The target is a DUF2188 domain-containing protein from Phenylobacterium.

Target sequence: MSALIHFIVARSRHGWAVNVEADLLSEHADVREAREEAAMLAEATKRAGYASRFVDLSCEPPRDVEA

Starting nanobody, numbered sequentially along the chain: QVQLQESGGGLVQAGGSLRLSCAASGSLDDSDLITWYRQAPGKQREWVATMTDDESLYYASSVEGRFTLSRDNAKNTVYLQMNSLKPEDTAVYYCNLMVMPESYWGQGTQVTVSS

In silico complex, binder last:
């Protein structure tokens, strides 16, 4: 049960993914673009009256990428 | 539960314009965020533009100044006006509608910009 909506940036096989909870929205080659989208979405969601957070996991290793 | 249908794609010369439509089966007044994404062949799906429920507009830097979001509530439709099109705008464009925490996707419409 979640009262807080998460927009997540994480490293992926092909760059940096942006998710809303478990759902993939986009992937970017430049992490700055991923962060920009996720931060904007979290802020817009807060303005719409929801609890929301931008969660930046871009420093975590991806599951399918050899670092 | 919400169904989305994109339309308006096609082939256009560089410098030209297209207007994409995203028609919703439910009321747009219930949506929290309406976003366009695009995916070029062999590339990842990327963010293009977002409209909030208070009609604030946000654009990716690559399209700002060239693309404009708008909506027609009577038709339950969101529009993406694309001006000054470039070959790098070639992609399938997807409409995404968020009714928090869920999101709904359309089928996509192809935009091809020839040089």
């Amino acid at each position: 049960m979640s009262a807080l909506i998460h927009f997540i940036v994480a490293r992926s096989r092909h760059g940096w993914a942006v998710n809303v909870e478990a759902d993939l929205l986009s992937e970017h080659a430049d992490v700055r673009e991923a962060r920009e989208e996720a931060a904007m979405l979290a802020e817009a969601t807060k303005r719409a009256g929801y609890a929301s957070r931008f969660v930046d996991l871009s420093c975590e290793p991806p599951r399918d990428v050899e670092a | 539960q919400v169904q989305l249908q994109e339309s308006g794609g096609g082939l256009v010369q560089a410098g030209g314009s297209l207007r994409l439509s995203c028609a919703a089966s439910g009321s747009l007044d219930d949506s929290d965020l309406i976003t366009w994404y695009r995916q070029a062949p062999g590339k990842q799906r990327e963010w293009v533009a977002t409209m909030t429920d208070d009609e604030s507009l946000y654009y990716a830097s690559s399209v700002e100044g060239r693309f404009t979001l708008s909506r027609d509530n009577a038709k339950n439709t969101v529009y993406l006006q694309m001006n000054s099109l470039k070959p790098e705008d070639t992609a399938v464009y997807y409409c995404n509608l968020m009714v928090m925490p869920e999101s709904y996707w359309g089928q996509g419409t192809q935009v091809t910009v020839s040089s």

All structures and outcomes here are computed rather than measured, and real binding may differ.

## Mutant 1

What do Thr52Leu/Asp54Pro/Val99Arg, in CDR2 and CDR3, do to the starting binder?

Prediction: They are computed to be favorable, and this mutant becomes the incumbent. Thr52 lay against target Ala44, whereas the longer leucine reaches target Arg47 and Ala48. Pro54 gives up a salt bridge to target Arg47, binder Asp32 loses its hydrogen bond to target Tyr50, and position 99 has no steady partner either way. Nonpolar packing along the helix may outweigh these losses.

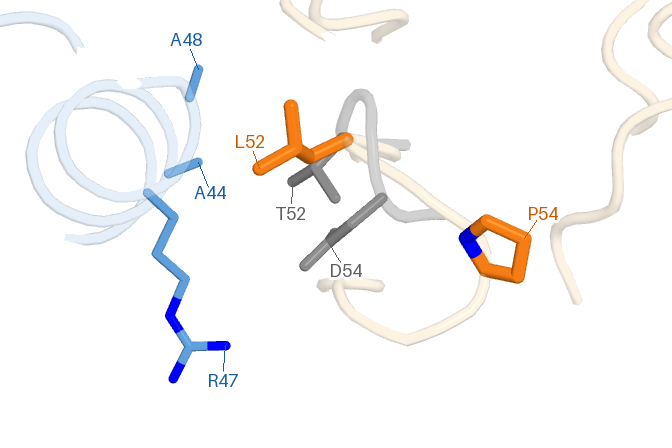
Thr52Leu/Asp54Pro, with old side chains in gray, new ones in orange, and target Ala44, Arg47 and Ala48 in blue. Dashes in these pictures mark polar contacts in a single prediction; the discussion ignores those that don't recur across predictions.

## Mutant 2

How does Ser31Asn/Met98Leu/Met100Gly, in CDR1 and CDR3, fare?

Prediction: It is more likely to bind, by the model, and becomes the incumbent. Asn31 stays against target Ala48. Leu98 keeps target Phe7 but loses Leu25 and Leu41, while Gly100 surrenders methionine's packing against target Ile5, Phe7, Thr45 and Tyr50. Binder Pro101 now rests on target Ile5, so glycine may let the loop settle differently.

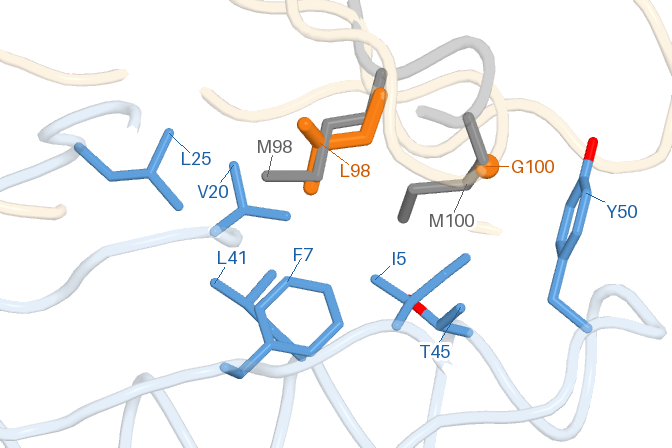
Met98Leu/Met100Gly among target Ile5, Phe7, Leu25, Leu41, Thr45 and Tyr50.

## Mutant 3

What follows from Asn31Asp/Leu33Ala in CDR1?

Prediction: The pair is predicted to be severely damaging. Asn31 and Leu33 lay against target Ala48 and Ala44, respectively, and the mutant cannot be placed reliably. Shortening the leucine plausibly removes nonpolar cover from the helix, though the added charge may also matter.

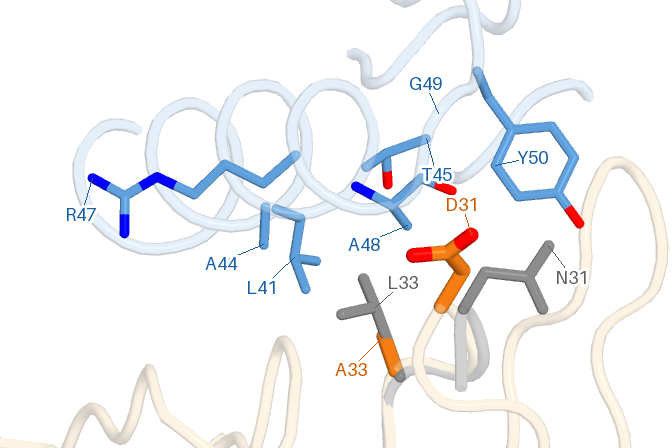
Asn31Asp/Leu33Ala laid onto the incumbent's pose, near target Ala44 and Ala48.

## Mutant 4

What about Leu33Met/Thr50Ile/Leu98Tyr, one mutation in each CDR?

Prediction: This mutant is far less likely to bind, by the model. The original residues met target Ala44, Met40 and Phe7, respectively. No dependable arrangement emerges for their replacements, so crowding by the bulkier side chains is only a possibility.

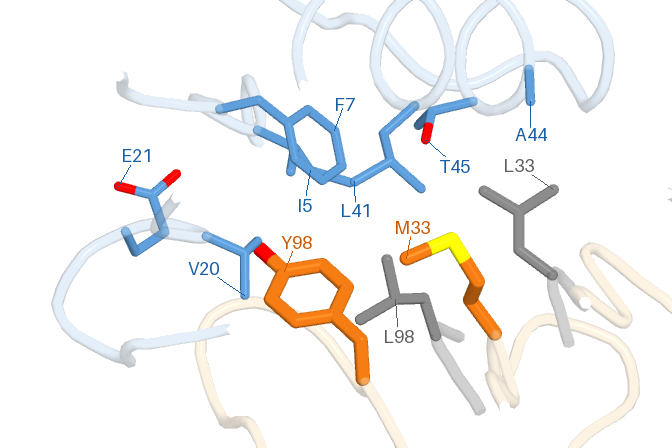
Leu33Met/Leu98Tyr near target Phe7, Val20, Leu41 and Ala44.

## Mutant 5

How does the incumbent respond to Leu33Tyr/Thr50Arg/Gly100Asn, again spanning the CDRs?

Prediction: The set is computed to be highly unfavorable. Leu33 and Thr50 covered target Ala44 and Met40, and Gly100 only grazed target Ile5 and Tyr50. The new contacts are uncertain, but a large ring and a long, charged side chain may fit that nonpolar patch of helix poorly.

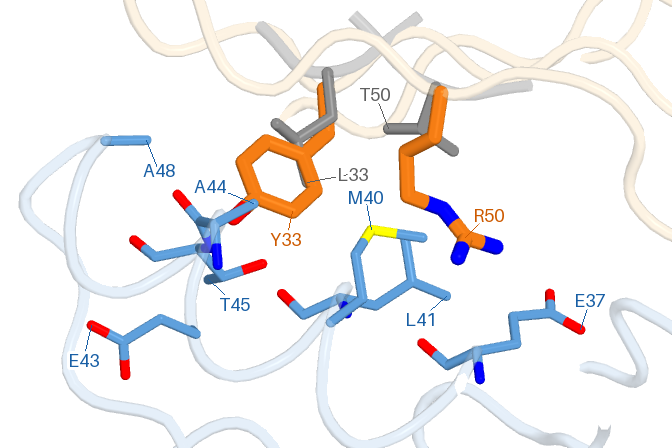
Leu33Tyr/Thr50Arg laid onto the incumbent's pose, near target Glu37, Met40 and Ala44.

## Mutant 6

What happens with Asn96Ile/Gly100Ser/Pro101Val, all in CDR3?

Prediction: Binding becomes much less likely, by the model. Asn96 and Gly100 made only glancing contacts, while Pro101 rested on target Ile5. The mutant has no trustworthy placement. Glycine permits unusual backbone angles and proline restricts them, so replacing both may reshape the loop.

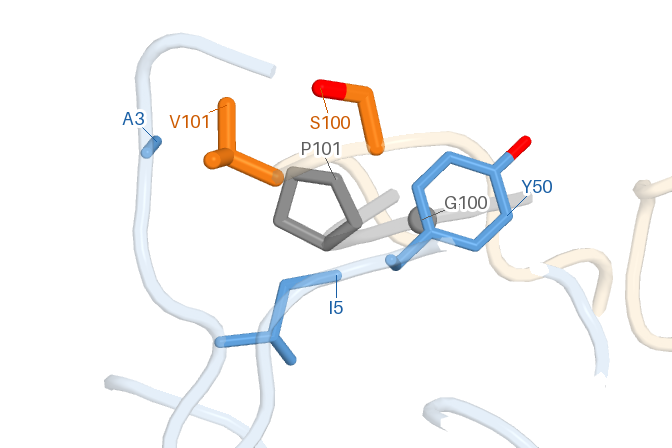
Gly100Ser/Pro101Val beside target Ala3, Ile5 and Tyr50.

## Mutant 7

Does Ser56Asp/Asn96Tyr/Pro101Trp, in CDR2 and CDR3, help or hurt?

Prediction: It is predicted to be very damaging. Ser56 hydrogen-bonded to target Arg47, Asn96 brushed target Leu25, and Pro101 met target Ile5. Aspartate could in principle pair with that arginine, but no clear binding mode appears. Two large rings may be more than CDR3 can accommodate.

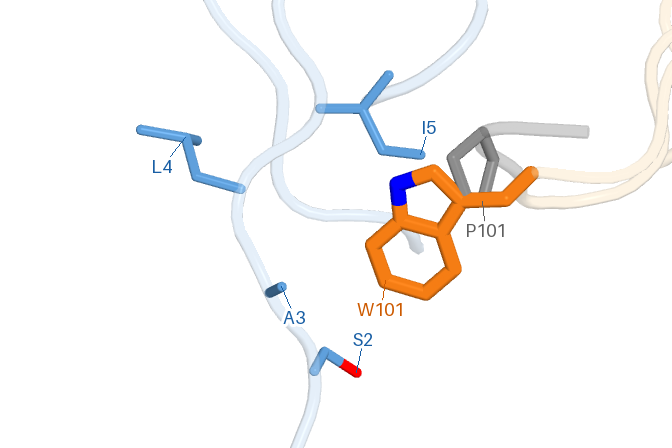
Pro101Trp beside target Ser2, Ala3, Leu4 and Ile5.

## Mutant 8

What comes of Tyr58Leu/Gly100Met, which alters CDR2 and restores a CDR3 methionine?

Prediction: The pair is computed to be strongly unfavorable. Tyr58 lay on target Met40 and hydrogen-bonded to target Arg47, and leucine has neither its ring nor its hydroxyl. Methionine adds bulk where glycine skimmed the target. With the complex unresolved, either could be responsible.

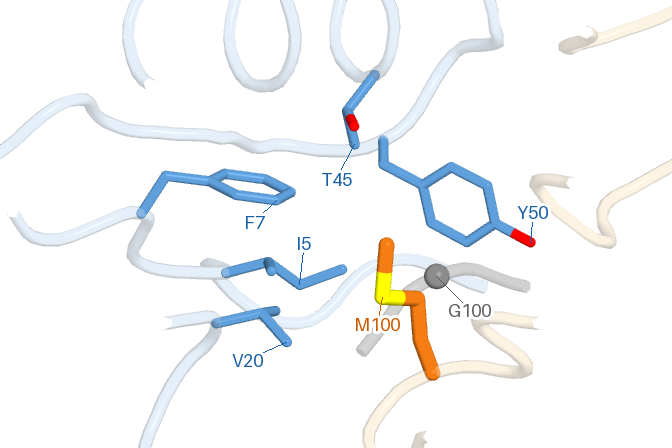
Gly100Met among target Ile5, Phe7, Val20, Thr45 and Tyr50.

## Mutant 9

What is the effect of Glu102Arg/Ser103Pro, late in CDR3?

Prediction: The pair is predicted to be advantageous and is carried into a new incumbent. Ser103 only skimmed target Val20, Asp23 and Leu25, whereas proline sits against that aspartate. Binder Leu98 gains target Val20, and binder Trp47 gains target Glu36. Position 102 has no steady contact before or after. Proline may stiffen the loop, and arginine may suit the acidic site from a distance, but neither is tested alone.

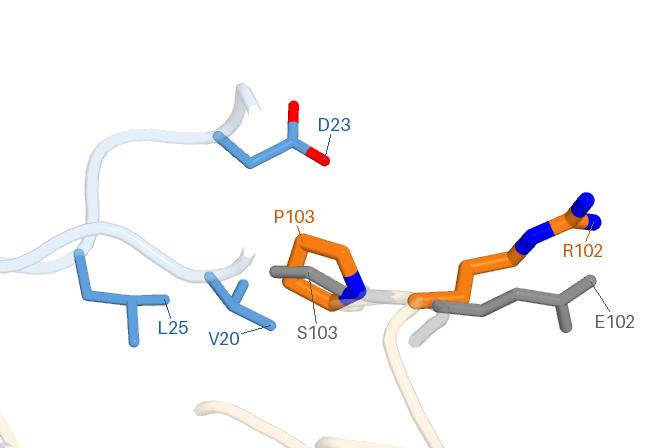
Glu102Arg/Ser103Pro near target Val20, Asp23 and Leu25.

## Mutant 10

How does Thr35Tyr/Arg99Trp/Pro103Arg, in CDR1 and CDR3, compare with the incumbent?

Prediction: By the model, it is much less likely to bind. Thr35 and Arg99 lightly touched target Leu41 and Tyr50, and Pro103 met target Asp23. The mutant finds no convincing position, so a salt bridge from Arg103 cannot be assumed. Added bulk or lost rigidity may be the cause.

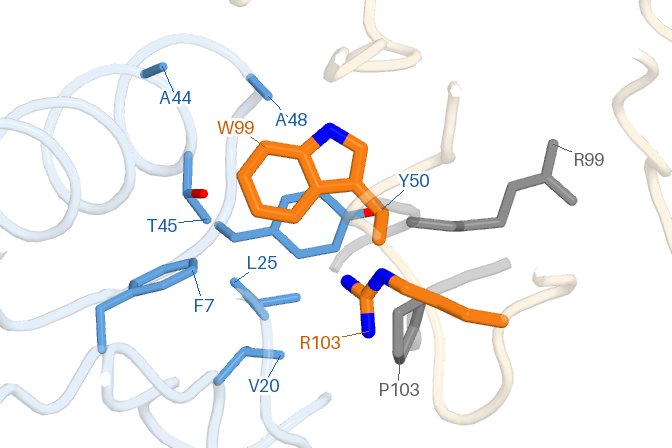
Arg99Trp/Pro103Arg laid onto the incumbent's pose, near target Val20, Leu25 and Tyr50.

## Mutant 11

What does Thr50Ile/Pro103Tyr do in CDR2 and CDR3?

Prediction: It is computed to be very unfavorable. Thr50 met target Met40 and Pro103 met target Asp23, but their replacements cannot be located with confidence. Although isoleucine seems a natural partner for methionine, both sites may prefer compact residues.

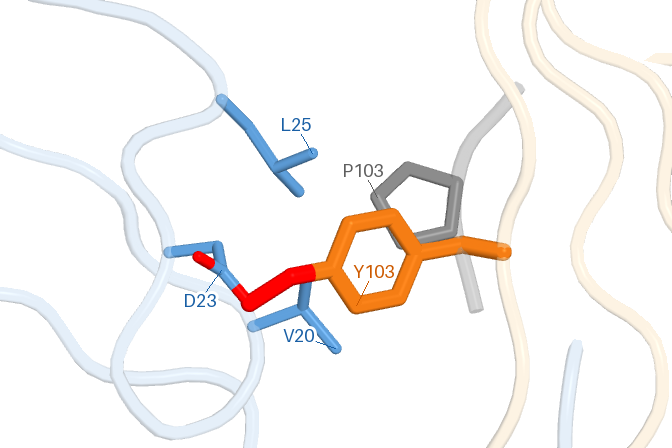
Pro103Tyr beside target Val20, Asp23 and Leu25.

## Mutant 12

What if CDR3 carries Gly100Ile/Pro103Phe?

Prediction: The pair is predicted to be highly damaging. Ile100 presses against target Ile5, Thr45 and Tyr50, and Phe103 adds target Val20 to the Asp23 contact. However, binder Pro101 loses target Ile5, and binder Leu98 loses target Val20. The larger side chains seem to displace their neighbors from the same nonpolar surface.

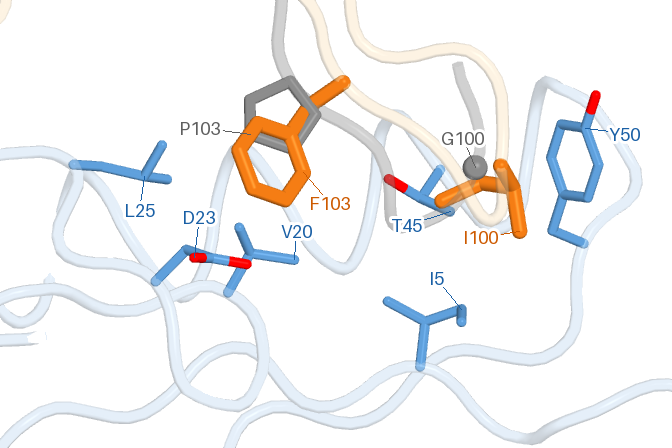
Gly100Ile/Pro103Phe among target Ile5, Val20, Asp23, Thr45 and Tyr50.

## Mutant 13

Where does Asn31Phe/Leu98Ile/Gly100Tyr, in CDR1 and CDR3, lead?

Prediction: The mutant is far less likely to bind, by the model. Phe31 leaves target Ala48, and Ile98 loses target Phe7, only grazing Val20 and Leu25. Tyr100 takes over target Ile5 from binder Pro101. Binder Asp32 regains its hydrogen bond to target Tyr50, apparently too little to offset the lost packing.

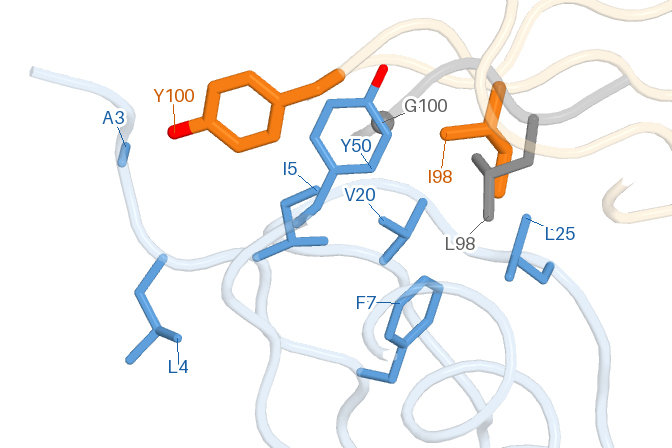
Leu98Ile/Gly100Tyr among target Ile5, Phe7, Val20, Leu25 and Tyr50.

## Mutant 14

How does Thr50Ile/Tyr58Arg/Pro103His, in CDR2 and CDR3, turn out?

Prediction: It is computed to be strongly unfavorable. His103 gains target Val20 and a hydrogen bond to target Asp23. Meanwhile Ile50 moves from target Met40 to Leu41, Arg58 keeps target Met40 but loses Ala44, and binder Leu52 slips from target Arg47 and Ala48 to Met40 and Ala44. This shift along the helix may cost more than the new bond returns.

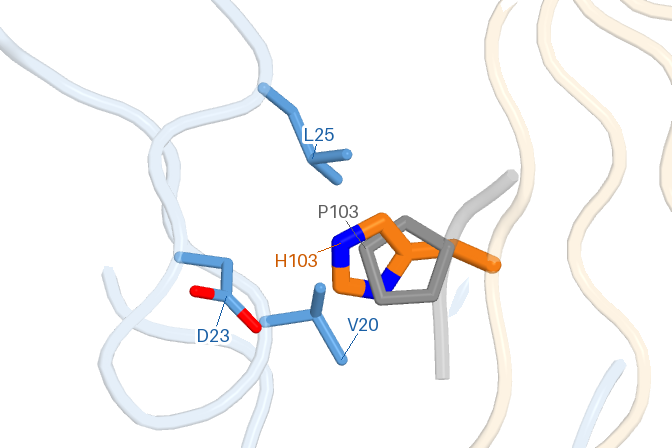
Pro103His beside target Val20, Asp23 and Leu25.

## Mutant 15

And Tyr58Leu/Pro103Gln, at two of the same positions?

Prediction: These mutations are predicted to be severely damaging. Tyr58 spanned target Met40 and Ala44, and Pro103 lay against target Asp23. How the mutant would sit is unclear, but it gives up both a broad aromatic face and a backbone restraint, and either could matter.

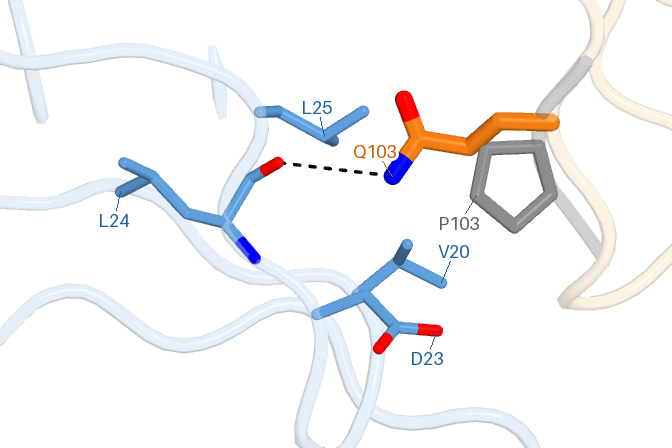
Pro103Gln near target Val20, Asp23, Leu24 and Leu25.

## Mutant 16

What results from Tyr59Gln/Pro103Leu, in CDR2 and CDR3?

Prediction: Binding is less likely, by the model. Position 59 just brushes target Glu36 with either residue. Leu103 keeps target Asp23 and adds Val20 and Leu25, so the contacts do not explain the decline. Proline's effect on loop shape may count for more than extra packing.

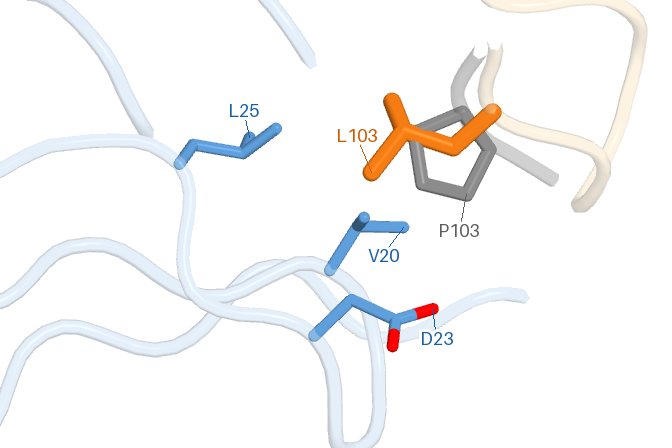
Pro103Leu beside target Val20, Asp23 and Leu25.

## Mutant 17

What do the charges of Tyr58Glu/Arg99Asp/Gly100Lys do in CDR2 and CDR3?

Prediction: They are computed to be highly unfavorable. Glu58 keeps target Met40 but loses Ala44, neither Asp99 nor Lys100 finds a steady partner, and binder Leu52 again slides off target Arg47 and Ala48. Charged groups probably suit these largely nonpolar patches poorly.

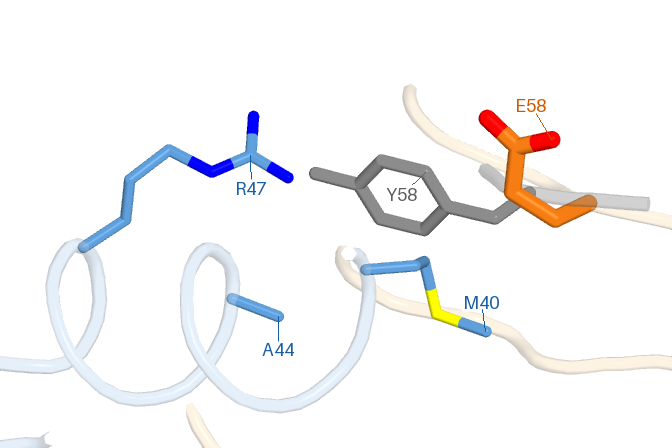
Tyr58Glu near target Met40, Ala44 and Arg47.

## Mutant 18

What about Leu52Thr/Pro101Gly, which restores a CDR2 threonine and alters CDR3?

Prediction: The pair is predicted to be damaging. Thr52 retreats from target Arg47 and Ala48 to Ala44. Gly101 only skims target Ile5, where proline had packed, and binder Leu98 loses target Val20. Reduced nonpolar contact in either loop could account for the result.

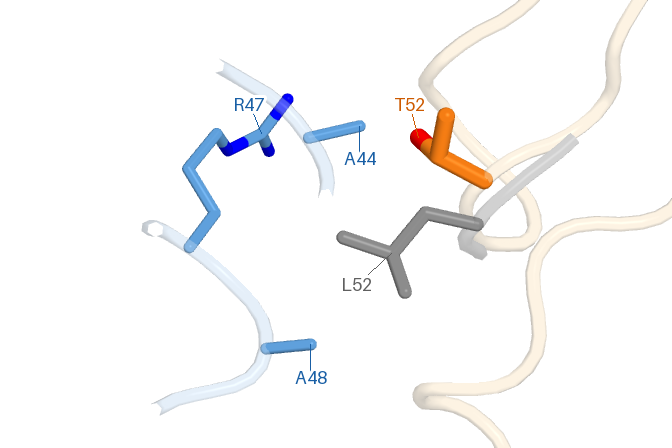
Leu52Thr beside target Ala44, Arg47 and Ala48.

## What the target wants

Mutant 9 is the best design overall and is far more likely to bind than the start, by the model. It carries Ser31Asn/Thr52Leu/Asp54Pro/Met98Leu/Val99Arg/Met100Gly/Glu102Arg/Ser103Pro.

Final sequence: QVQLQESGGGLVQAGGSLRLSCAASGSLDDNDLITWYRQAPGKQREWVATMLDPESLYYASSVEGRFTLSRDNAKNTVYLQMNSLKPEDTAVYYCNLLRGPRPYWGQGTQVTVSS

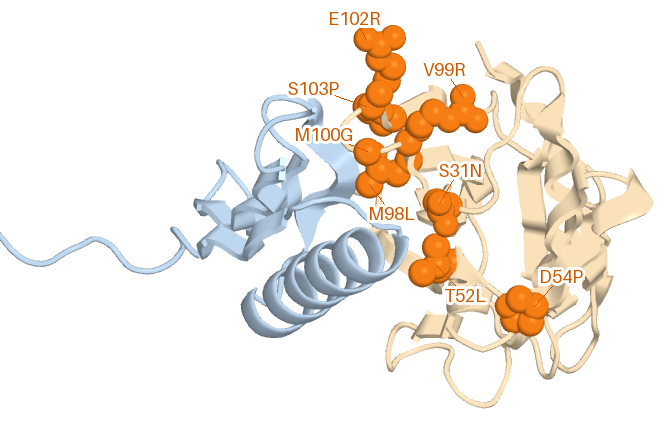
The final complex, with the target pale blue, the binder pale orange, and side chains that differ from the start as orange spheres.

Much of the modelled interface rests on framework residues that no mutant tests. Binder Arg45 hydrogen-bonds to the target backbone at Leu24, Leu25 and Glu27. Binder Tyr37 and Trp105 cover target Leu25, the tyrosine also hydrogen-bonding to target Glu37, and binder Trp47 lies across target Glu36, Glu37 and Met40.

Along the target helix from Met40 to Ala48, the predictions favor a binder with leucines at 33 and 52, compact Asn31 and Thr50, and aromatic Tyr58. Against target Ile5, Phe7, Val20 and Asp23 in the strands, they favor nonpolar Leu98 in a loop shaped by Gly100, Pro101 and Pro103.

They disfavor adding a side chain at binder position 100, replacing either CDR3 proline, enlarging Thr50 or removing the Tyr58 ring, even when new contacts appear. Because every mutant combines mutations, these preferences for single positions remain inferences.